Scientist: The target is a DUF2283 domain-containing protein from Nocardia, possibly just one domain of it: MNPDLIDYVTWDDQHNVAYLALRQNTAGPRYAARTLPVQDSTDNEVVAALDFGADGELIGIELLRADSQLSAALKAKARTASETE

The starting binder is a nanobody: EVQLVESGGGLVQPGGSLRLSCAASGFTGSSGLMSWVRQAPGKGLEWVADIHYYGPKTYYVDSVKGRFTISRDNAKKSLYLQMNSLRAEDTAVYYCARRSVQVLRRNYYDHRGQGTLVTVSS

Structure prediction before any mutation:
């Protein structure tokens, strides 16, 4: 079985946000040391954010227009917060 | 080291207003949802309002819609709750809290301040 490069996907459809957690090769807590926002040049709104670890590696991607930004395959993989309550 | 410090609570009459502030420090490289939650005497935590660190959209529990406004100032690393038309049932300790978008679980907050007391009484 090939390793999945996306460790997990969360999708909060109430807030229209999602998180793509990339597979890490280290155990332990997943913490961003630096986050860089991504703006859409047509309206200057932040539409995503890139999370980098302490060593500079990309560890995750936050999507702020999740319903339009997630492919059907990523939606199928996603875990939703509402399903735990 | 993440720290959240709430301020602005006090005693106010029904119909009055208060503005709560939350000073955040130690957040490096994180976004996510910032929240106000409250705990009335003898009750559990109640979610009040959310705002995403970068996004413009705000969310409120129905009982405060139209009366409370959450806002943020990212340059000052601050979160605010403007509370208008206060009612006796708004009496509670108010907490500023962070919920990471990596863990989207109801009532899960990875950081919370010490709280600020709001008392609404005649």
């Amino acid at each position: 079985m090939n390793p999945d490069l996306i460790d997990y996907v969360t999708w909060d459809d109430q807030h229209n946000v999602a998180y793509l957690a990339l597979r890490q090769n280290t155990a332990g807590p997943r913490y961003a040391a630096r986050t860089l926002p991504v703006q859409d040049s047509t309206d200057n709104e932040v539409v995503a954010a890139l999370d980098f670890g302490a060593d500079g590696e990309l560890i995750g991607i936050e999507l702020l227009r999740a319903d339009s930004q997630l492919s059907a395959a990523l939606k199928a993989k996603a875990r939703t917060a509402s399903e735990t309550e | 080291e993440v720290q959240l410090v709430e301020s602005g609570g006090g005693l106010v009459q029904p119909g009055g207003s208060l503005r709560l502030s939350c000073a955040a420090s130690g957040f490096t490289g994180s976004s996510g949802l910032m929240s106000w939650v409250r705990q009335a005497p003898g009750k559990g935590l109640e979610w009040v309002a959310d705002i995403h660190y970068y996004g413009p959209k705000t969310y409120y529990v129905d009982s405060v819609k139209g009366r409370f406004t959450i806002s943020r100032d990212n340059a000052k690393k601050s979160l605010y709750l403007q509370m208008n038309s206060l009612r006796a049932e708004d009496t509670a300790v108010y907490y500023c809290a962070r919920r990471s978008v990596q863990v989207l679980r109801r009532n899960y907050y990875d950081h919370r301040g010490q709280g600020t007391l709001v008392t609404v009484s005649s």

With each chain numbered sequentially, how does it sit?

Colleague: Every structure and binding outcome here is computed, and none has been checked by experiment. In CDR1, the backbones of G29 and S30 hydrogen-bond to target T35, and S31 bonds to target E62. Binder L33, D50 and Y59 gather around target H15. In CDR2, H52 meets target E62 and L64, while Y54 lies against target T35, P37, V46 and A49. CDR3 covers target T10 to D12 and Y19, reaching out to A81 and E85.

Scientist: The first candidate is L104E, in CDR3, where leucine rests on target T10, W11, D12 and A81. Is it expected to keep, gain or lose binding?

Colleague: Likely to keep it. No reliable pose emerges, so the glutamate's contacts are unknown, and the starting design stays.

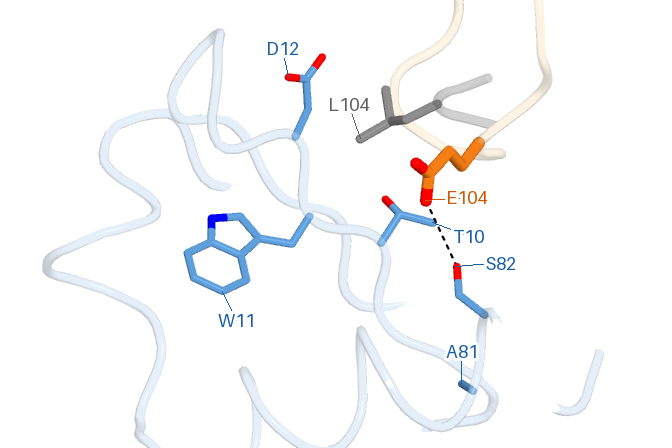
L104E is shown with the old side chain in gray, the new one in orange, and target T10, W11, D12 and A81 in blue. The close-ups each come from a single predicted structure, whose polar contacts are dashed; the text follows the consensus of the predictions, so the two can differ.

Scientist: G29W enlarges the CDR1 glycine whose backbone bonds to target T35. Is that bad news for binding?

Colleague: No, the prediction is neutral. The tryptophan's placement is uncertain, and it is not adopted.

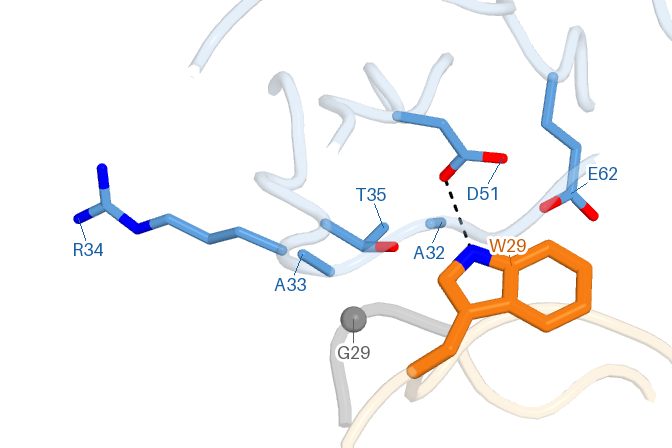
G29W is shown with target A32, A33, R34 and T35.

Scientist: In CDR2, H52 hydrogen-bonds to target E62 and touches L64. Might H52Y bind more poorly?

Colleague: No, predicted binding is similar. The pose is too doubtful to show whether tyrosine takes over those contacts, and histidine remains.

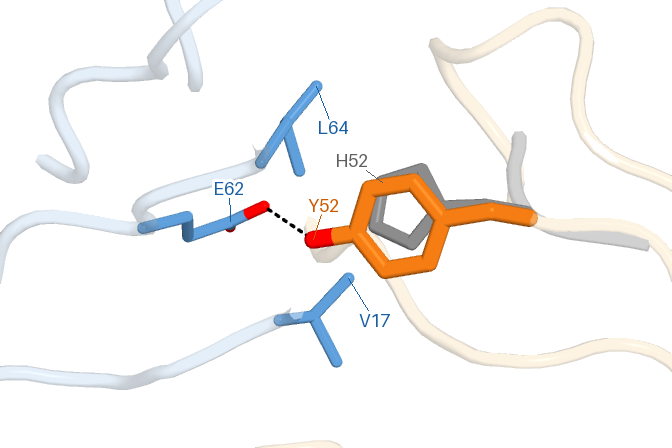
H52Y is shown with target V17, E62 and L64.

Scientist: R106N replaces the CDR3 arginine lying against target E85. Keep or toss, for binding?

Colleague: Either, as computed binding is unaffected. The asparagine cannot be placed with confidence, and arginine stays.

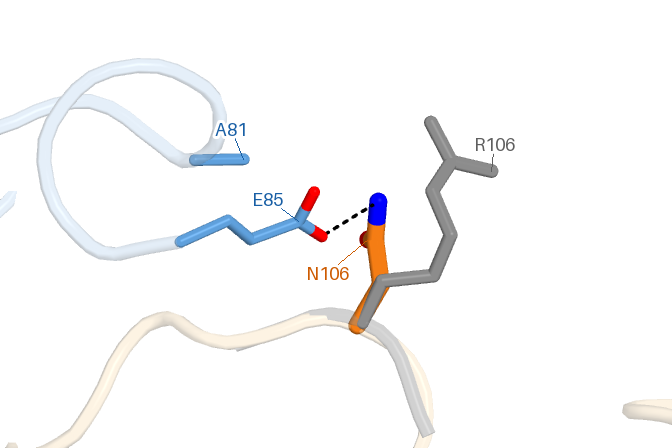
R106N is shown with target A81 and E85.

Scientist: At that same position by target E85, is binding lower or higher after R106Y?

Colleague: Neither, it is predicted to be essentially the same, again without a dependable pose. The two replacements suggest that the positive charge adds little here. The starting design still stands.

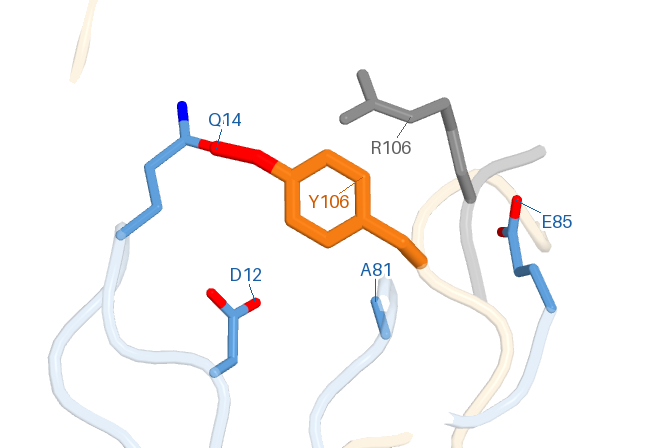
R106Y is shown with target D12, Q14, A81 and E85.

Scientist: In CDR3, V101 bonds through its backbone to target T10 and sits against Y19 and E62. Should V101S keep, gain or lose binding?

Colleague: It is expected to gain. Serine retains those contacts and adds a hydrogen bond to target E62, while binder T28 picks up one to the backbone of target A32. A small hydroxyl probably suits the neighbouring carboxylate better than valine's methyl groups do. V101S becomes the best design so far.

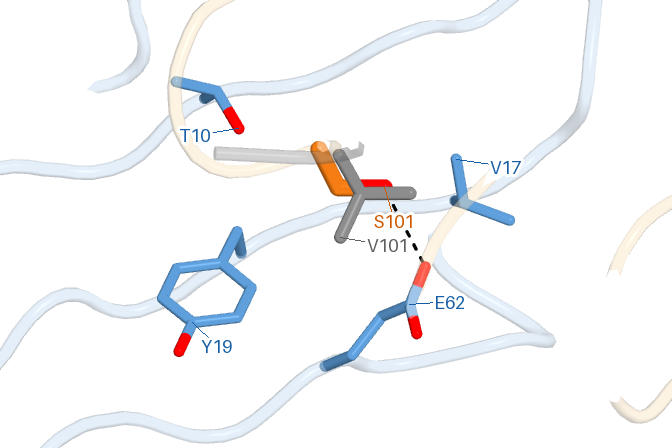
V101S is shown with target T10, V17, Y19 and E62.

Scientist: Binder L104 now touches target T10, W11, D12, T80 and A81, with a backbone bond to T84. Is L104E bad news on this background?

Colleague: Yes, predicted binding suffers, so leucine stays. There is no trustworthy pose, though a negative charge near target D12 could be unfavourable. The same mutation is neutral in the starting design, so any such cost seems to depend on the rest of the interface.

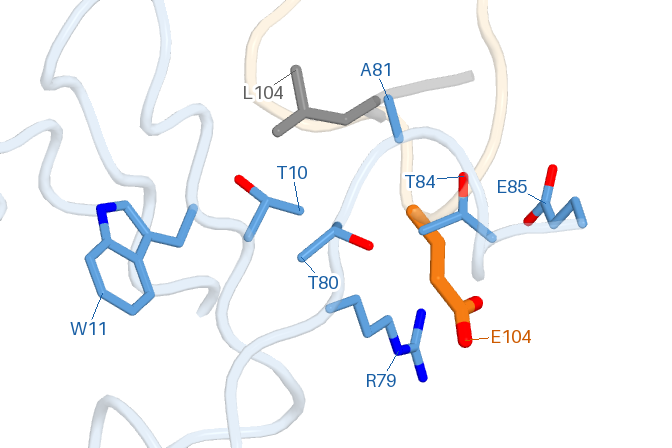
L104E is laid onto the earlier design's pose, with target T10, W11, T80, A81 and T84.

Scientist: CDR3's Q102 leans on target Y19 and makes a backbone bond to target Y8. Might Q102V weaken binding?

Colleague: Yes, much poorer binding is expected, and glutamine is retained. The complex has no clear arrangement. Valine, short and branched near the backbone, may lack the reach or polarity this site needs.

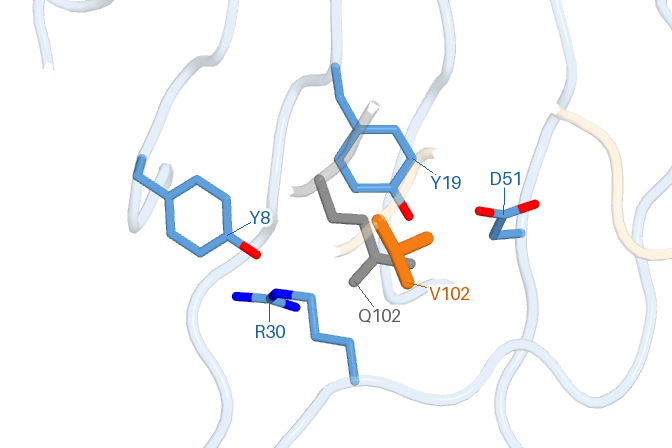
Q102V is shown with target Y8, Y19, R30 and D51.

Scientist: R98T changes a CDR3 arginine with no consistent target contact. Keep or toss?

Colleague: Either, since modelled binding is about the same. Threonine makes no lasting contact either, which probably explains the indifference. It is not carried forward.

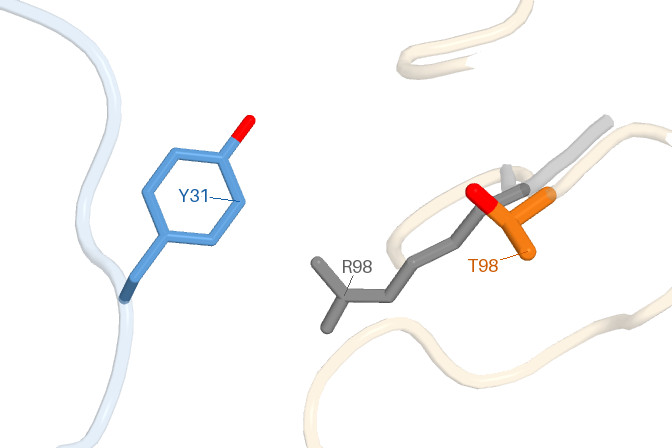
R98T is shown with target Y31.

Scientist: Binder G29 now shares a backbone-to-backbone hydrogen bond with target A32. Is binding lower or higher after G29I?

Colleague: Far lower in the prediction, with no settled pose, so glycine stays. Its flexibility may allow that backbone pairing. The starting design lacks the pairing, which could be why it tolerates even tryptophan there.

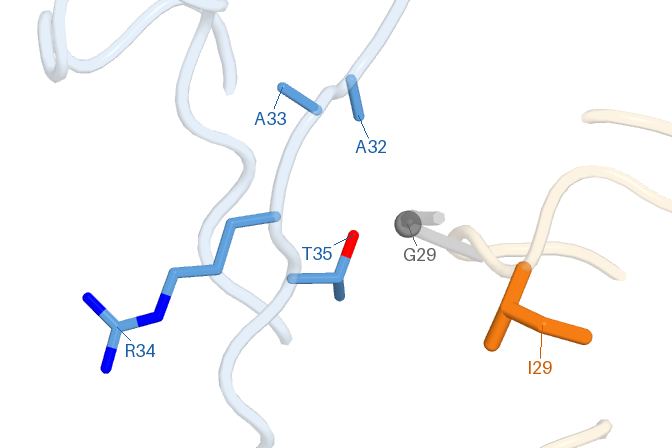
G29I is shown with target A32, A33, R34 and T35.

Scientist: L104V shortens the leucine lying on target T10, W11, D12, T80 and A81. Is binding likely to hold, rise or fall?

Colleague: It is predicted to rise, making V101S/L104V the best design so far. Valine touches target T10, D12, R79, T80 and A81. The target W11 contact and the backbone bond to T84 disappear, as does binder Q102's bond to target Y8. A compact nonpolar group may fit better against the target's loop, though the contacts alone don't explain the gain.

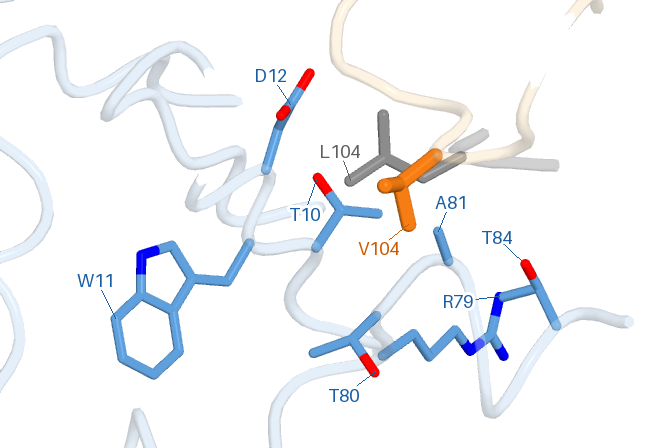
L104V is shown with target T10, W11, D12, R79, T80 and A81.

Scientist: In CDR2, D50 both touches and hydrogen-bonds to target H15. Does D50L spell trouble for binding?

Colleague: Yes, computed binding drops sharply, and aspartate is kept. No convincing pose is available, but leucine's side chain cannot hydrogen-bond, so leaving that histidine without its polar partner is a plausible cause.

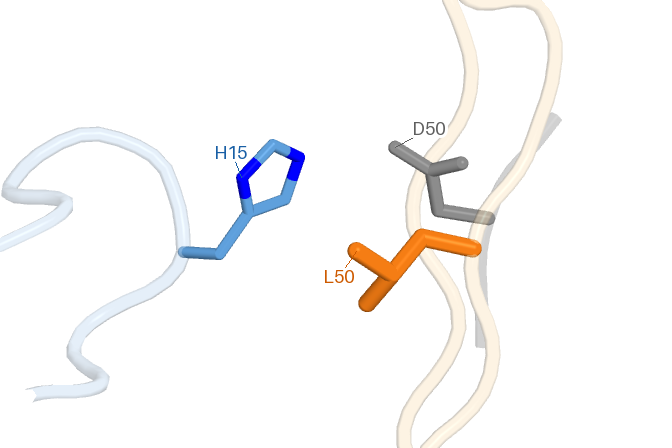
D50L is shown with target H15.

Scientist: Binder H52 still bonds to target E62 and rests against it and L64. Would H52Q be expected to bind less well?

Colleague: Yes, poorer binding is expected, so histidine stays. Glutamine bonds to the backbone of target H15 instead. Binder G32 gains a backbone bond to target E62, but binder D50 loses its packing against H15. Since tyrosine is tolerated in the starting design, a ring may be what fills this spot well.

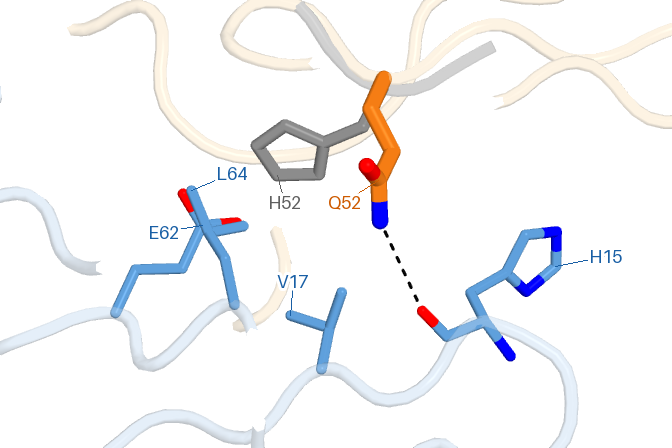
H52Q is shown with target H15, V17, E62 and L64.

Scientist: CDR1's S30 only grazes target T35 at this point. Is binding weaker or stronger after S30Y?

Colleague: Stronger, by prediction, and the mutation joins the best design so far. Y30 makes a backbone hydrogen bond to target T35. Binder T28 gains a bond to the backbone of target A33, and binder S31 now bonds to target D51 and touches E62. The ring has no clear contact of its own, so the benefit may come from how the whole loop settles.

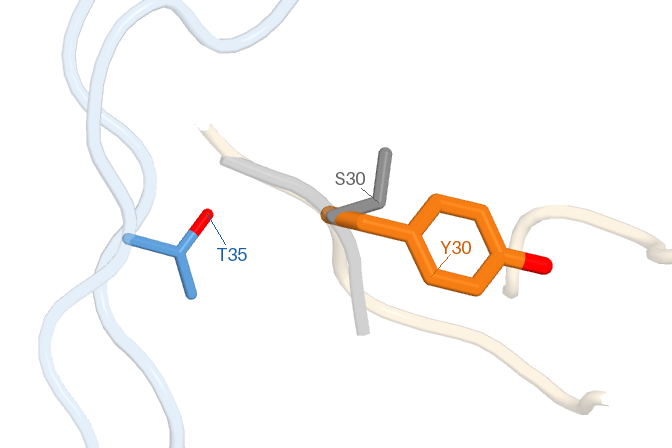
S30Y is shown with target T35.

Scientist: T28M replaces the CDR1 threonine bonded to the backbone of target A33. Should it keep, gain or lose binding?

Colleague: It is expected to keep it. Methionine lies against A33 instead, and binder G29 gains a backbone pairing with target A32. These may offset the lost bond. Threonine remains.

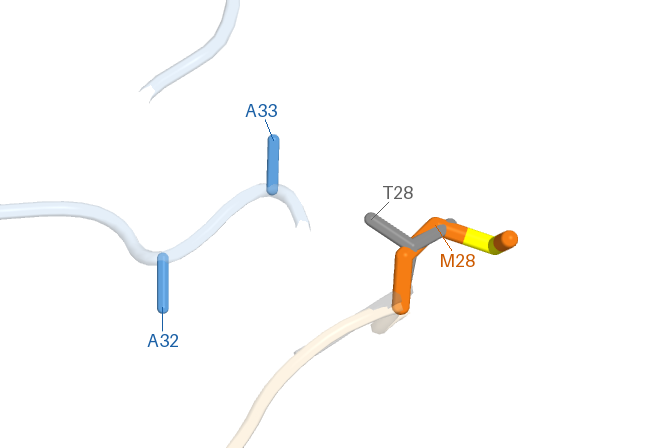
T28M is shown with target A32 and A33.

Scientist: S31T adds a methyl group to the CDR1 serine that bonds to target D51 and touches E62. Is that bad news?

Colleague: Yes, predicted binding suffers greatly, and serine stays. Threonine keeps both contacts and adds one with target Y19. Binder T28 trades its bond to target A33 for packing there and bonds to the backbones of A32 and R34, while binder Y54 loses contact with target T35. The methyl may nudge the loops out of place, but these contacts don't account for so large a loss.

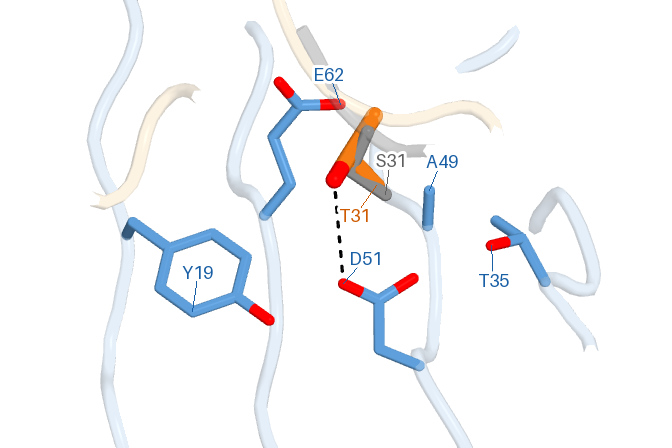
S31T is shown with target Y19, T35, A49, D51 and E62.

Scientist: Which design comes out best overall?

Colleague: S30Y/V101S/L104V, which is predicted to bind far better than the start, with moderate confidence in its interface. Its sequence is: EVQLVESGGGLVQPGGSLRLSCAASGFTGYSGLMSWVRQAPGKGLEWVADIHYYGPKTYYVDSVKGRFTISRDNAKKSLYLQMNSLRAEDTAVYYCARRSSQVVRRNYYDHRGQGTLVTVSS

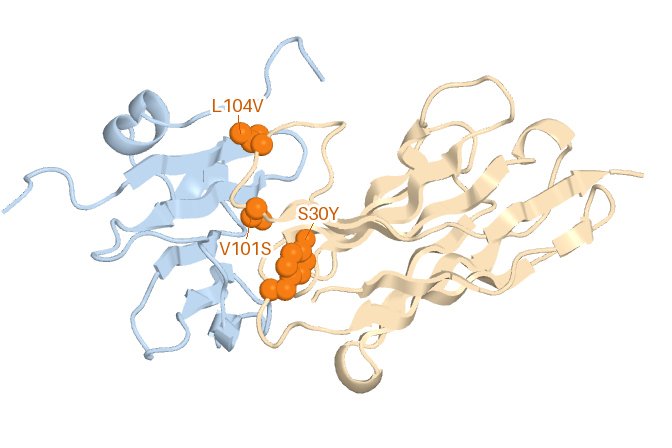
The whole final complex has the target in pale blue and the binder in pale orange, with the side chains of S30Y/V101S/L104V as orange spheres.

Scientist: What does this target want from a binder?

Colleague: The predictions favor small polar side chains facing the acidic residues on its strands: binder S101 for target E62, and binder S31 for target D51. Target H15 appears to want a hydrogen-bonding partner, supplied by binder D50 with L33 and Y59 alongside. A ring seems to suit binder position 52, where histidine ends up against target V17 and L64.

In CDR3, they favor compact, nonpolar V104 between target T10, D12 and the R79 to A81 loop, and the longer, polar Q102 against target Y19 and R30. In CDR1, they favor glycine at 29 and tyrosine at 30, whose backbone meets target T35. Binder Y54 also covers target T35, P37 and V46, and binder R99 forms a salt bridge with target D12, though no mutation tests either.

Once serine occupies 101, the predictions argue most strongly against branched residues at 29, 31 and 102, and against leucine at 50. Glutamine at 52 and glutamate at 104 are also disfavored. The replacements tried at 28, 98 and 106 change little, although a mutation that is neutral in one design can carry a predicted cost in another.